# Fitting a nanobody to the helices of YlbF/YmcA

The surface this nanobody covers is largely helical, with aromatic side chains and methionines lying among lysines and asparagines. It belongs to a Bacillota protein annotated as control of competence regulator ComK, YlbF/YmcA, and the sequence may represent just one domain.

Target: MDINKKALELANSIKSSDEFKLMKKSKSQLDKNKNLKRQLDNYIDKKNKLYSNNRIEDASSKLVELNKEYQEFFNLPLVSSYMKSTRDFNNLMEKVYKSIEKELLK

Starting nanobody: QVQLQESGGGLVQTGGSLRLSCKASGRTFGIGHMAWSRQAPGKQREFVASINLIFGSTYYSGSVKGRFTVSRDNAKETVYLQMNDLKPEDSAVYYCAASFRYGPFLTLEEFDYWGRGTQVTVSS

Predicted complex (target, then binder):
Amino acid sequence: MDINKKALELANSIKSSDEFKLMKKSKSQLDKNKNLKRQLDNYIDKKNKLYSNNRIEDASSKLVELNKEYQEFFNLPLVSSYMKSTRDFNNLMEKVYKSIEKELLK
Amino acid sequence: QVQLQESGGGLVQTGGSLRLSCKASGRTFGIGHMAWSRQAPGKQREFVASINLIFGSTYYSGSVKGRFTVSRDNAKETVYLQMNDLKPEDSAVYYCAASFRYGPFLTLEEFDYWGRGTQVTVSS
């Protein structure tokens, strides 16, 4: 039968999951808040510059300091919700991959 | 394995425009983000732009914001970088990258798959 059709069905199931829906809702709400969006963009820019301007070992220690600078930002409810929902979705995807791998390796 | 193929580079005059393409092939299921970076001779690789493939959200480095636009066509498994108002300092090899992570704060270090690059040269 058509393996591509089954892959589409799996993708639709993933998109229907609570994990995907909450991540999407959290991201949309965060992006609509101009102040939070700007702070997120600033954090991402600073983080990318750390890895562009430094050796990897030095960038890791400087990342700790950057994360301390943004600790209050990360604790904001909307940001925290997006971070948690993204982690939950990553865990869902890992389970999907592991299930497929387990069955293929039997 | 996912494979990334950039195209659309070339020579353009200051103020001109180019559109880069990056086609993903092979095992593309689960790619969460794609990004563009660039590297000029004697300089380190620099983040240019990224796109979250689930939400379509985009992010730009300060040096290109307002001039470059990243977009996607999920059906073609292709990401584009529209580069307008090009300057000599934009000259570089442009690389496409992909990550199977879904966020929230990805940097180039979290991109495991890279294309071979396409040269962009902006003459004065």
């Amino acid at each position: 039968m058509d393996i591509n059709k089954k892959a589409l069905e799996l993708a639709n199931s993933i998109k229907s999951s609570d994990e995907f829906k909450l991540m999407k809702k959290s991201k949309s709400q965060l992006d609509k808040n101009k102040n939070l969006k700007r702070q997120l963009d600033n954090y991402i820019d600073k983080k990318n510059k750390l890895y562009s301007n430094n050796r990897i070992e030095d960038a890791s220690s400087k990342l700790v300091e950057l994360n301390k600078e943004y600790q209050e930002f990360f604790n904001l409810p909307l940001v925290s919700s997006y971070m948690k929902s993204t982690r939950d979705f990553n865990n869902l995807m890992e389970k999907v991959y592991k299930s497929i791998e387990k069955e293929l390796l039997k | 394995q996912v494979q990334l193929q950039e195209s659309g580079g070339g020579l353009v005059q200051t103020g001109g425009s180019l559109r880069l393409s990056c086609k993903a092939s092979g095992r593309t299921f689960g790619i969460g983000h794609m990004a563009w970076s660039r590297q000029a001779p004697g300089k380190q690789r620099e983040f240019v732009a990224s796109i979250n493939l689930i939400f379509g959200s985009t992010y730009y480095s300060g040096s290109v914001k307002g001039r470059f636009t990243v977009s996607r066509d999920n059906a073609k498994e292709t990401v584009y970088l529209q580069m307008n108002d090009l300057k000599p300092e934009d000259s570089a090899v442009y690389y496409c990258a992909a990550s199977f992570r879904y966020g929230p704060f990805l940097t180039l270090e979290e991109f495991d798959y890279w294309g071979r690059g396409t040269q962009v040269t902006v003459s004065s």

All structures here, and all effects of changing the sequence, come from computer predictions rather than measurements. Residues are numbered sequentially along each chain, without an antibody numbering scheme. Substitutions are always in the binder, mostly in its binding loops, CDR1, CDR2 and CDR3. Each mutant is made from and compared with the working design, the best one so far.

## 1. Phe105Tyr + Thr107Ser

Can you tell whether Phe105Tyr + Thr107Ser improves predicted affinity? No, it drops.

In the starting CDR3, Phe105 nestles among the target's Leu40, Tyr43, Phe74 and Met83, while Thr107 rests against its Lys47 and Asn48. The mutant has no reliable pose. A hydroxyl added in greasy surroundings could be costly, as could the methyl lost from threonine, but the two effects cannot be separated.

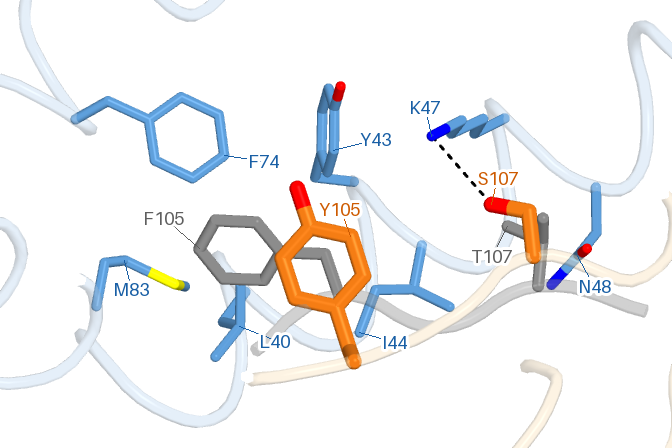
Phe105Tyr + Thr107Ser near target Leu40, Tyr43, Lys47, Asn48, Phe74 and Met83, with old side chains gray, new ones orange and target residues blue. Each close-up shows one of several predicted models, with close polar atoms joined by dashes; some don't hold up in repeat predictions, and the text doesn't count them.

## 2. Arg27Ile + Ser57Tyr

True or false: with Arg27Ile + Ser57Tyr, predicted binding falls below that of the working design. True, it is expected to bind less well.

Arg27 in CDR1 has no stable partner, and Ser57 in CDR2 only grazes the target's Lys27 and Asp31. Tyrosine may be too bulky there, or the arginine's charge may matter. The mutant's placement is too uncertain to say.

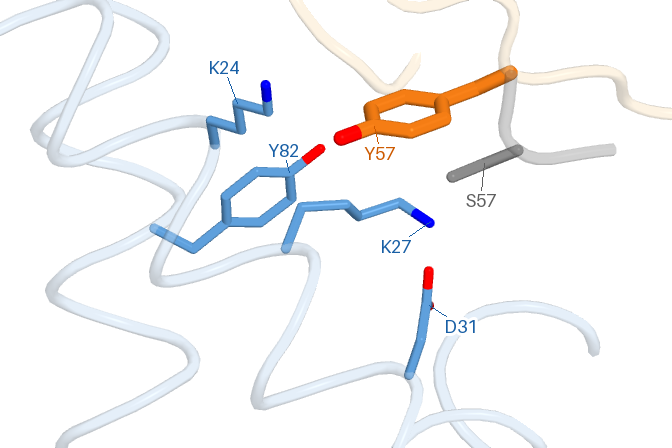
Ser57Tyr beside target Lys24, Lys27, Asp31 and Tyr82.

## 3. Phe55Trp + Thr107His

What is the net effect of Phe55Trp + Thr107His? A large loss in predicted binding.

Phe55 in CDR2 lies against the target's Met23, Lys24 and Lys27, whose long carbon chains can cushion a ring. Both substitutions enlarge residues already touching the target, so crowding is plausible, though no dependable pose emerges to confirm it.

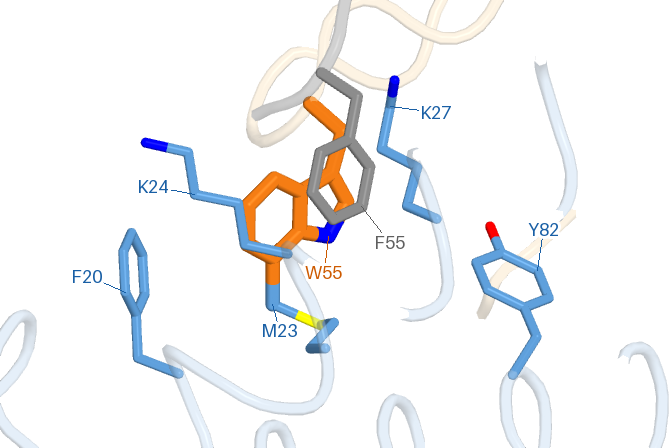
Phe55Trp near target Phe20, Met23, Lys24, Lys27 and Tyr82.

## 4. Leu106Val + Thr107Pro

Does Leu106Val + Thr107Pro strengthen the binder's hold? No, modelled binding gets much weaker.

Leu106 only brushes the target's Ile44 and Asn48. Valine branches close to the backbone, and proline restricts it, so together they may distort this stretch of CDR3. The prediction cannot place the mutant with any certainty.

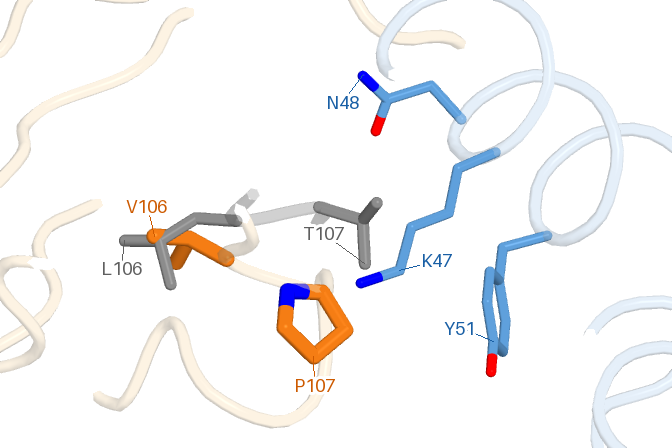
Leu106Val + Thr107Pro, laid onto the earlier design's pose, near target Lys47, Asn48 and Tyr51.

## 5. Phe55Met + Tyr59Gly

Would you say that Phe55Met + Tyr59Gly improves affinity? No, predicted affinity drops sharply.

CDR2 gives up two rings at once, Phe55 and the Tyr59 that leans on the target's Ile44. Methionine is greasy but flexible, and glycine offers no side chain. Lost packing is a reasonable guess, although the mutant's pose is unresolved.

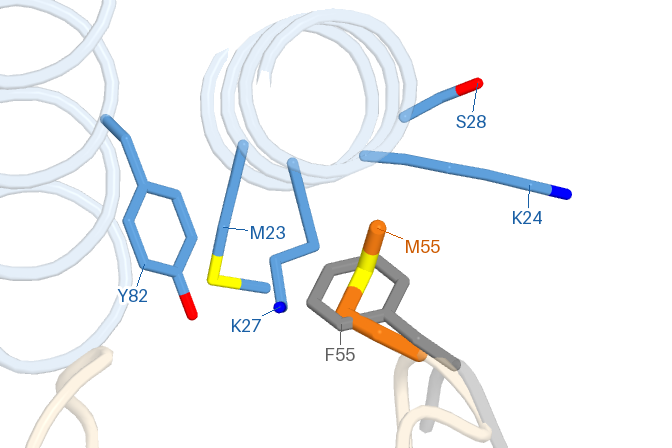
Phe55Met, laid onto the earlier design's pose, beside target Met23, Lys24, Lys27, Ser28 and Tyr82.

## 6. Phe55Asn + Pro104Trp

True or false: Phe55Asn + Pro104Trp leaves the binder with weaker predicted binding. False; it is expected to bind about as well.

Asn55 still meets the target's Met23 and Lys27 but misses Lys24. In CDR3, Pro104 touches the target's Tyr82, Met83 and Thr86, whereas tryptophan trades Tyr82 for Leu40 and Phe74. The binder's Phe105 also picks up target Ile44, while its Ile54 leaves target Phe20. Gains and losses may cancel, and the starting sequence remains the working design.

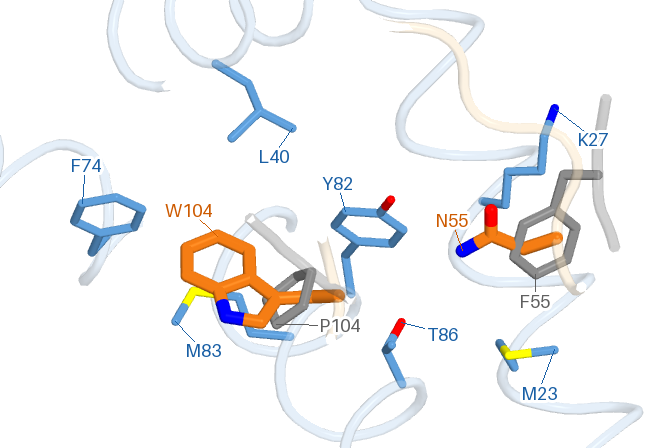
Phe55Asn + Pro104Trp among target Met23, Lys27, Leu40, Phe74, Tyr82, Met83 and Thr86.

## 7. Pro104His + Thr107Trp

How does binding change overall with Pro104His + Thr107Trp? The prediction is a net loss.

Two compact CDR3 residues become aromatic, and no trustworthy pose results. Position 104 has just accommodated tryptophan, so size there seems an unlikely explanation. Histidine's polarity, or bulk at 107 against the target's Lys47 and Asn48, could be responsible.

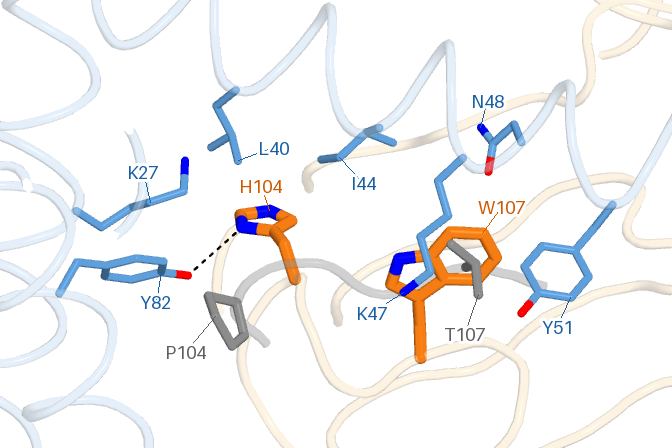
Pro104His + Thr107Trp near target Lys27, Leu40, Ile44, Lys47, Asn48, Tyr51 and Tyr82.

## 8. Pro104Asp

Does Pro104Asp tighten the binder's grip? Yes, it greatly strengthens predicted binding.

Proline offers only nonpolar contact. Aspartate gives up the target's Met83 and Thr86, but forms a salt bridge with its Lys27 and both hydrogen-bonds to and rests against its Tyr82. The binder's Ser57 now hydrogen-bonds to that lysine too, while Ile54 loses target Phe89.

The likely lesson is that a site that looks hydrophobic can favor a short acid when a positive charge and a hydrogen-bond donor are within reach. This mutant becomes the working design.

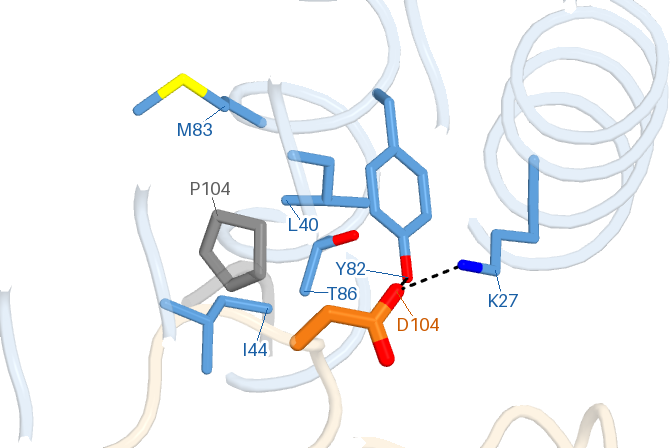
Pro104Asp with target Lys27, Leu40, Ile44, Tyr82, Met83 and Thr86.

## 9. Tyr102Ser

Can you judge whether Tyr102Ser improves affinity? No, computed affinity drops.

Tyr102 in CDR3 spreads across the target's Phe89, Asn90 and Met93. Serine keeps the backbone hydrogen bond to Asn90 but loses all that packing, which suggests the ring matters. A new salt bridge from binder Arg27 to target Glu101, and Ile54's return to target Phe89, apparently fail to compensate.

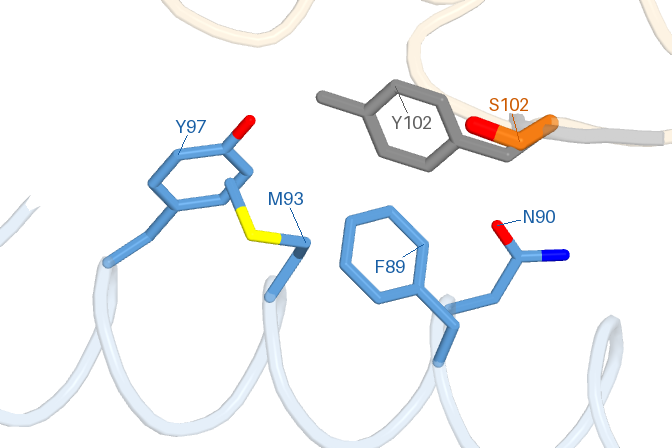
Tyr102Ser facing target Phe89, Asn90, Met93 and Tyr97.

## 10. Arg27Tyr

True or false: with Arg27Tyr, the binder is no longer expected to bind as well. True, predicted binding is weaker.

Neither side chain makes a lasting contact, so the contacts do not explain this. Both mutants that replace Arg27 remove a positive charge, and a loose attraction to the target's Glu101 is one possibility.

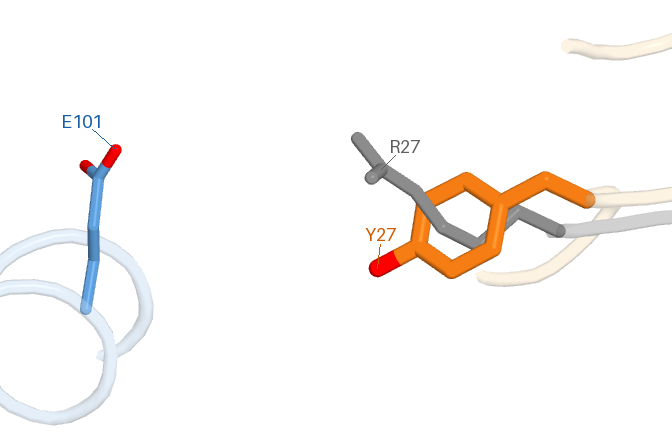
Arg27Tyr shown with target Glu101.

## 11. Gly30Leu

What does Gly30Leu do to binding on balance? It brings a net loss in modelled binding.

Gly30 in CDR1 skims the target's Tyr97, and leucine packs against that ring. The added contact cannot account for a loss. Perhaps the loop needs a backbone shape that glycine adopts more easily.

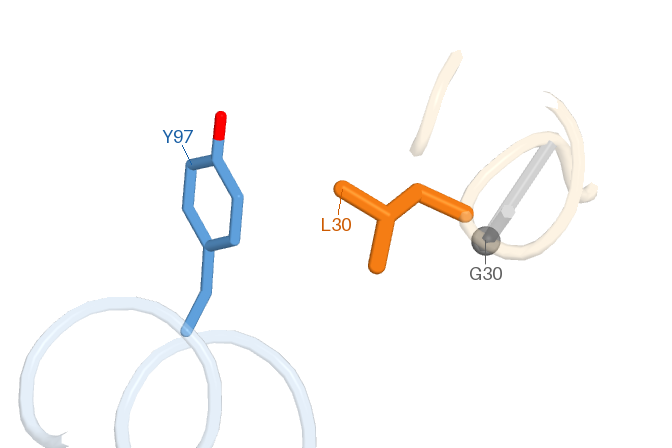
Gly30Leu beside target Tyr97.

## 12. Glu109Gly

Does Glu109Gly strengthen the hold on the target? No, predicted binding stays roughly where it is.

Glu109 in CDR3 lies against the target's Tyr51, and glycine gives up that contact. It seems to contribute little, and the working design is unchanged.

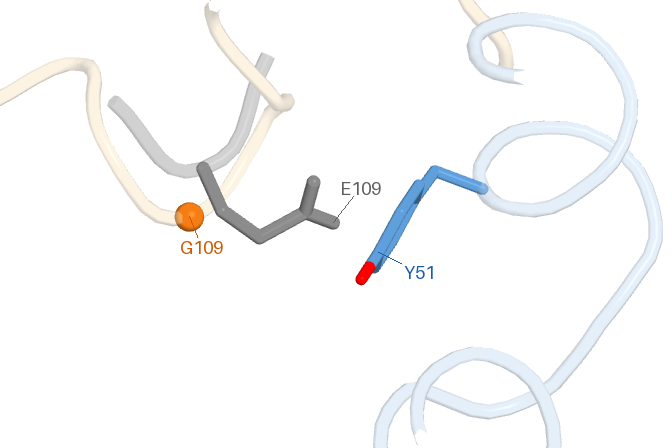
Glu109Gly next to target Tyr51.

## 13. Arg101Trp + Leu108Ile

Could you say whether Arg101Trp + Leu108Ile improves affinity? Yes, predicted affinity improves.

In CDR3, Arg101 hardly reaches the target's Asn90, whereas tryptophan covers its Thr86, Arg87 and Asn90. A broad, neutral ring plausibly suits the neighborhood of Arg87 better than another positive charge. Leu108 has only a glancing contact with target Asn48, while Ile108 makes a backbone hydrogen bond to it.

Nearby, binder Thr107 shifts from target Tyr51 to Asn48, and Phe105 loses both its contact with target Tyr43 and its backbone hydrogen bond to Lys47. Neither substitution can take sole credit, and both enter the working design.

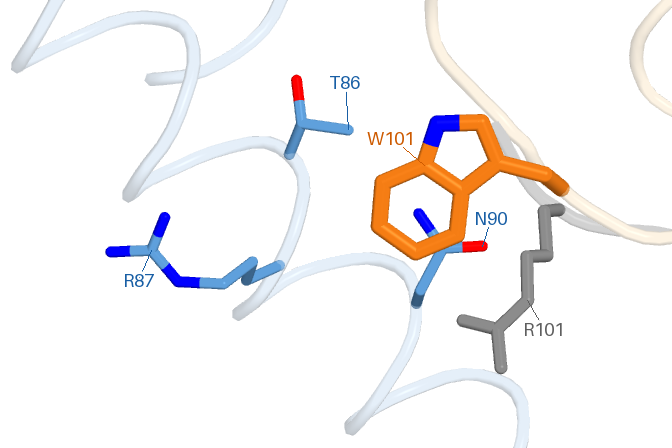
Arg101Trp against target Thr86, Arg87 and Asn90.

## 14. Thr107Gly

True or false: Thr107Gly lowers predicted binding. True, and by a wide margin.

Glycine loses threonine's contacts with the target's Lys47 and Asn48. Farther off, binder Ser57 and Tyr59 lose hydrogen bonds to target Lys27, and Ile54 leaves target Phe20. New hydrogen bonds appear with the target's Tyr97, Ser52 and Tyr82. Such scattered changes suggest that the binder sits differently in this mutant, so the cost may extend beyond one missing side chain.

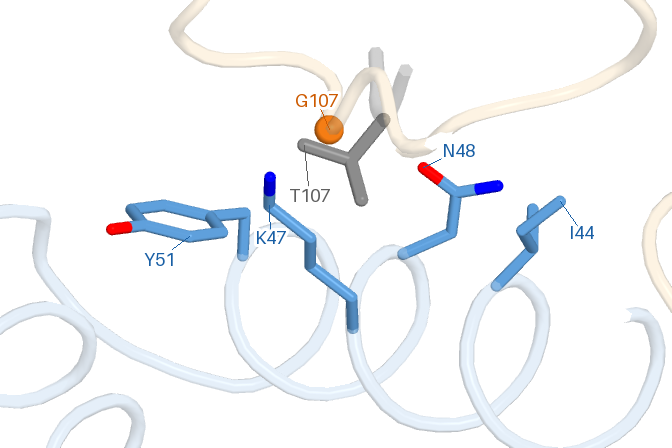
Thr107Gly near target Ile44, Lys47, Asn48 and Tyr51.

## 15. Phe29His + Gly103Glu

What is the net effect of Phe29His + Gly103Glu? A steep loss in computed binding.

Phe29 in CDR1 rests on the target's Tyr97, a contact the more polar histidine does not keep. In CDR3, Gly103 grazes target Tyr82 and Thr86. Glutamate presses on Thr86, while binder Trp101 loses both that residue and Arg87, as though displaced. Binder Ile54 also leaves target Phe20, although Phe105 and Thr107 regain earlier contacts. Either substitution could be the costly one.

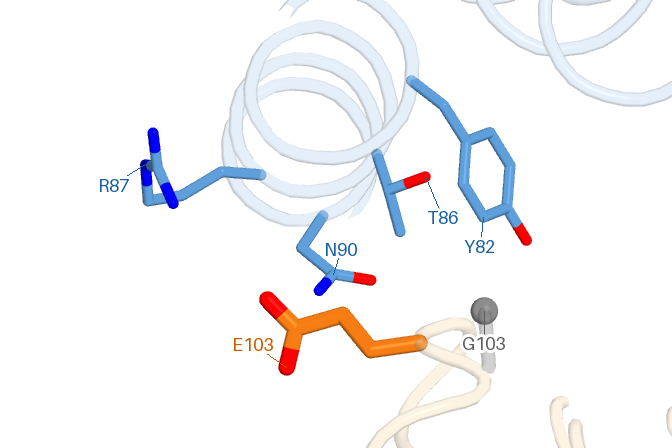
Gly103Glu among target Tyr82, Thr86, Arg87 and Asn90.

## 16. Phe100Pro + Tyr102Leu

Does Phe100Pro + Tyr102Leu make the binder hold on more firmly? No, predicted binding gets far weaker.

Proline loses Phe100's faint contact with target Asn90 and may bend CDR3. Leucine keeps the backbone hydrogen bond to Asn90 but loses Tyr102's packing on the target's Phe89, Asn90 and Met93, along with its hydrogen bond to Tyr97. Binder Trp101 also slips off target Arg87. This echoes Tyr102Ser, though the proline may share the blame.

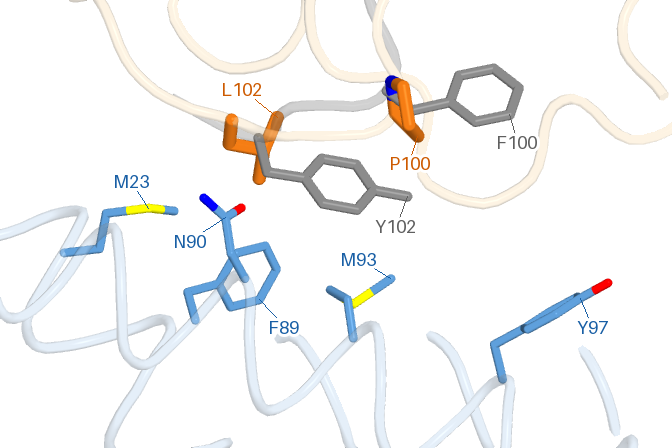
Phe100Pro + Tyr102Leu near target Met23, Phe89, Asn90, Met93 and Tyr97.

## 17. Thr107Gly + Asp112Glu

Can you tell whether Thr107Gly + Asp112Glu improves affinity? Yes, modelled affinity rises.

Gly107 only brushes the target's Lys47 and Asn48, where threonine packs, and binder Phe105 recovers its backbone hydrogen bond to Lys47. Neither acid at CDR3 position 112 has a steady target partner. Yet Asp112Glu is all that separates this mutant from the much poorer Thr107Gly, and its contacts do not explain the reversal. The longer acid may help a more flexible loop settle, or the prediction may be sensitive to small changes. Both substitutions are kept.

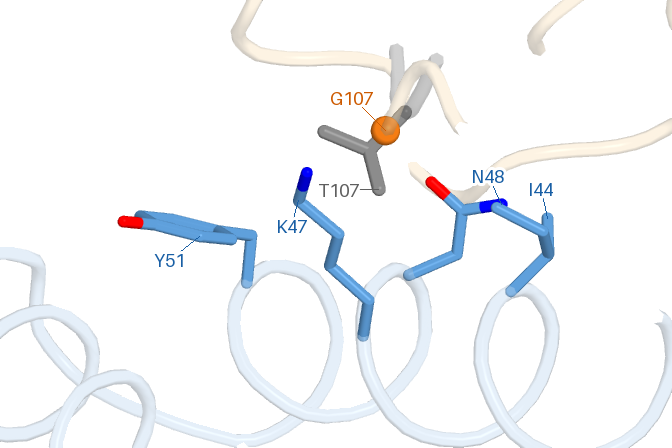
Thr107Gly beside target Ile44, Lys47, Asn48 and Tyr51.

## The resulting design

The best design overall carries Arg101Trp + Pro104Asp + Thr107Gly + Leu108Ile + Asp112Glu, all in CDR3. It is predicted to bind far better than the start, with a confidently modelled interface.

Final nanobody: QVQLQESGGGLVQTGGSLRLSCKASGRTFGIGHMAWSRQAPGKQREFVASINLIFGSTYYSGSVKGRFTVSRDNAKETVYLQMNDLKPEDSAVYYCAASFWYGDFLGIEEFEYWGRGTQVTVSS

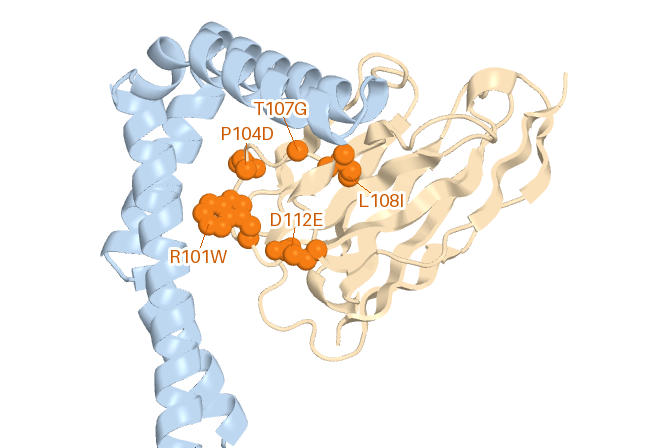
The whole final complex, with the target pale blue, the binder pale orange and side chains that differ from the start as orange spheres.

## What this target wants from a binder

The predictions most clearly favor a short acid at binder position 104, paired with the target's Lys27 and Tyr82. Binder Ser57 and Tyr59 add hydrogen bonds to that lysine. The target's Lys47 also finds an acid, binder Glu110, while its Asn48 hydrogen-bonds to the backbone of Ile108.

Around these polar contacts, the models favor aromatic side chains. Tyr102 has the best support, covering the target's Phe89, Asn90 and Met93. Trp101 lies over the target's Thr86 and Arg87, Phe105 against its Leu40, Tyr82 and Met83, and Phe29 on its Tyr97, though these positions are changed only in pairs. Phe55 covers the target's Met23, Lys24 and Lys27, but asparagine is tolerated there alongside Trp104.

The predictions argue against shrinking Tyr102, replacing Arg27 or putting leucine at 30. More tentatively, they disfavor bulk at 103 and 107 and prolines at 100 and 107. Glycine at 107 is favored only in the company of Glu112, while the side chain at 109 appears dispensable.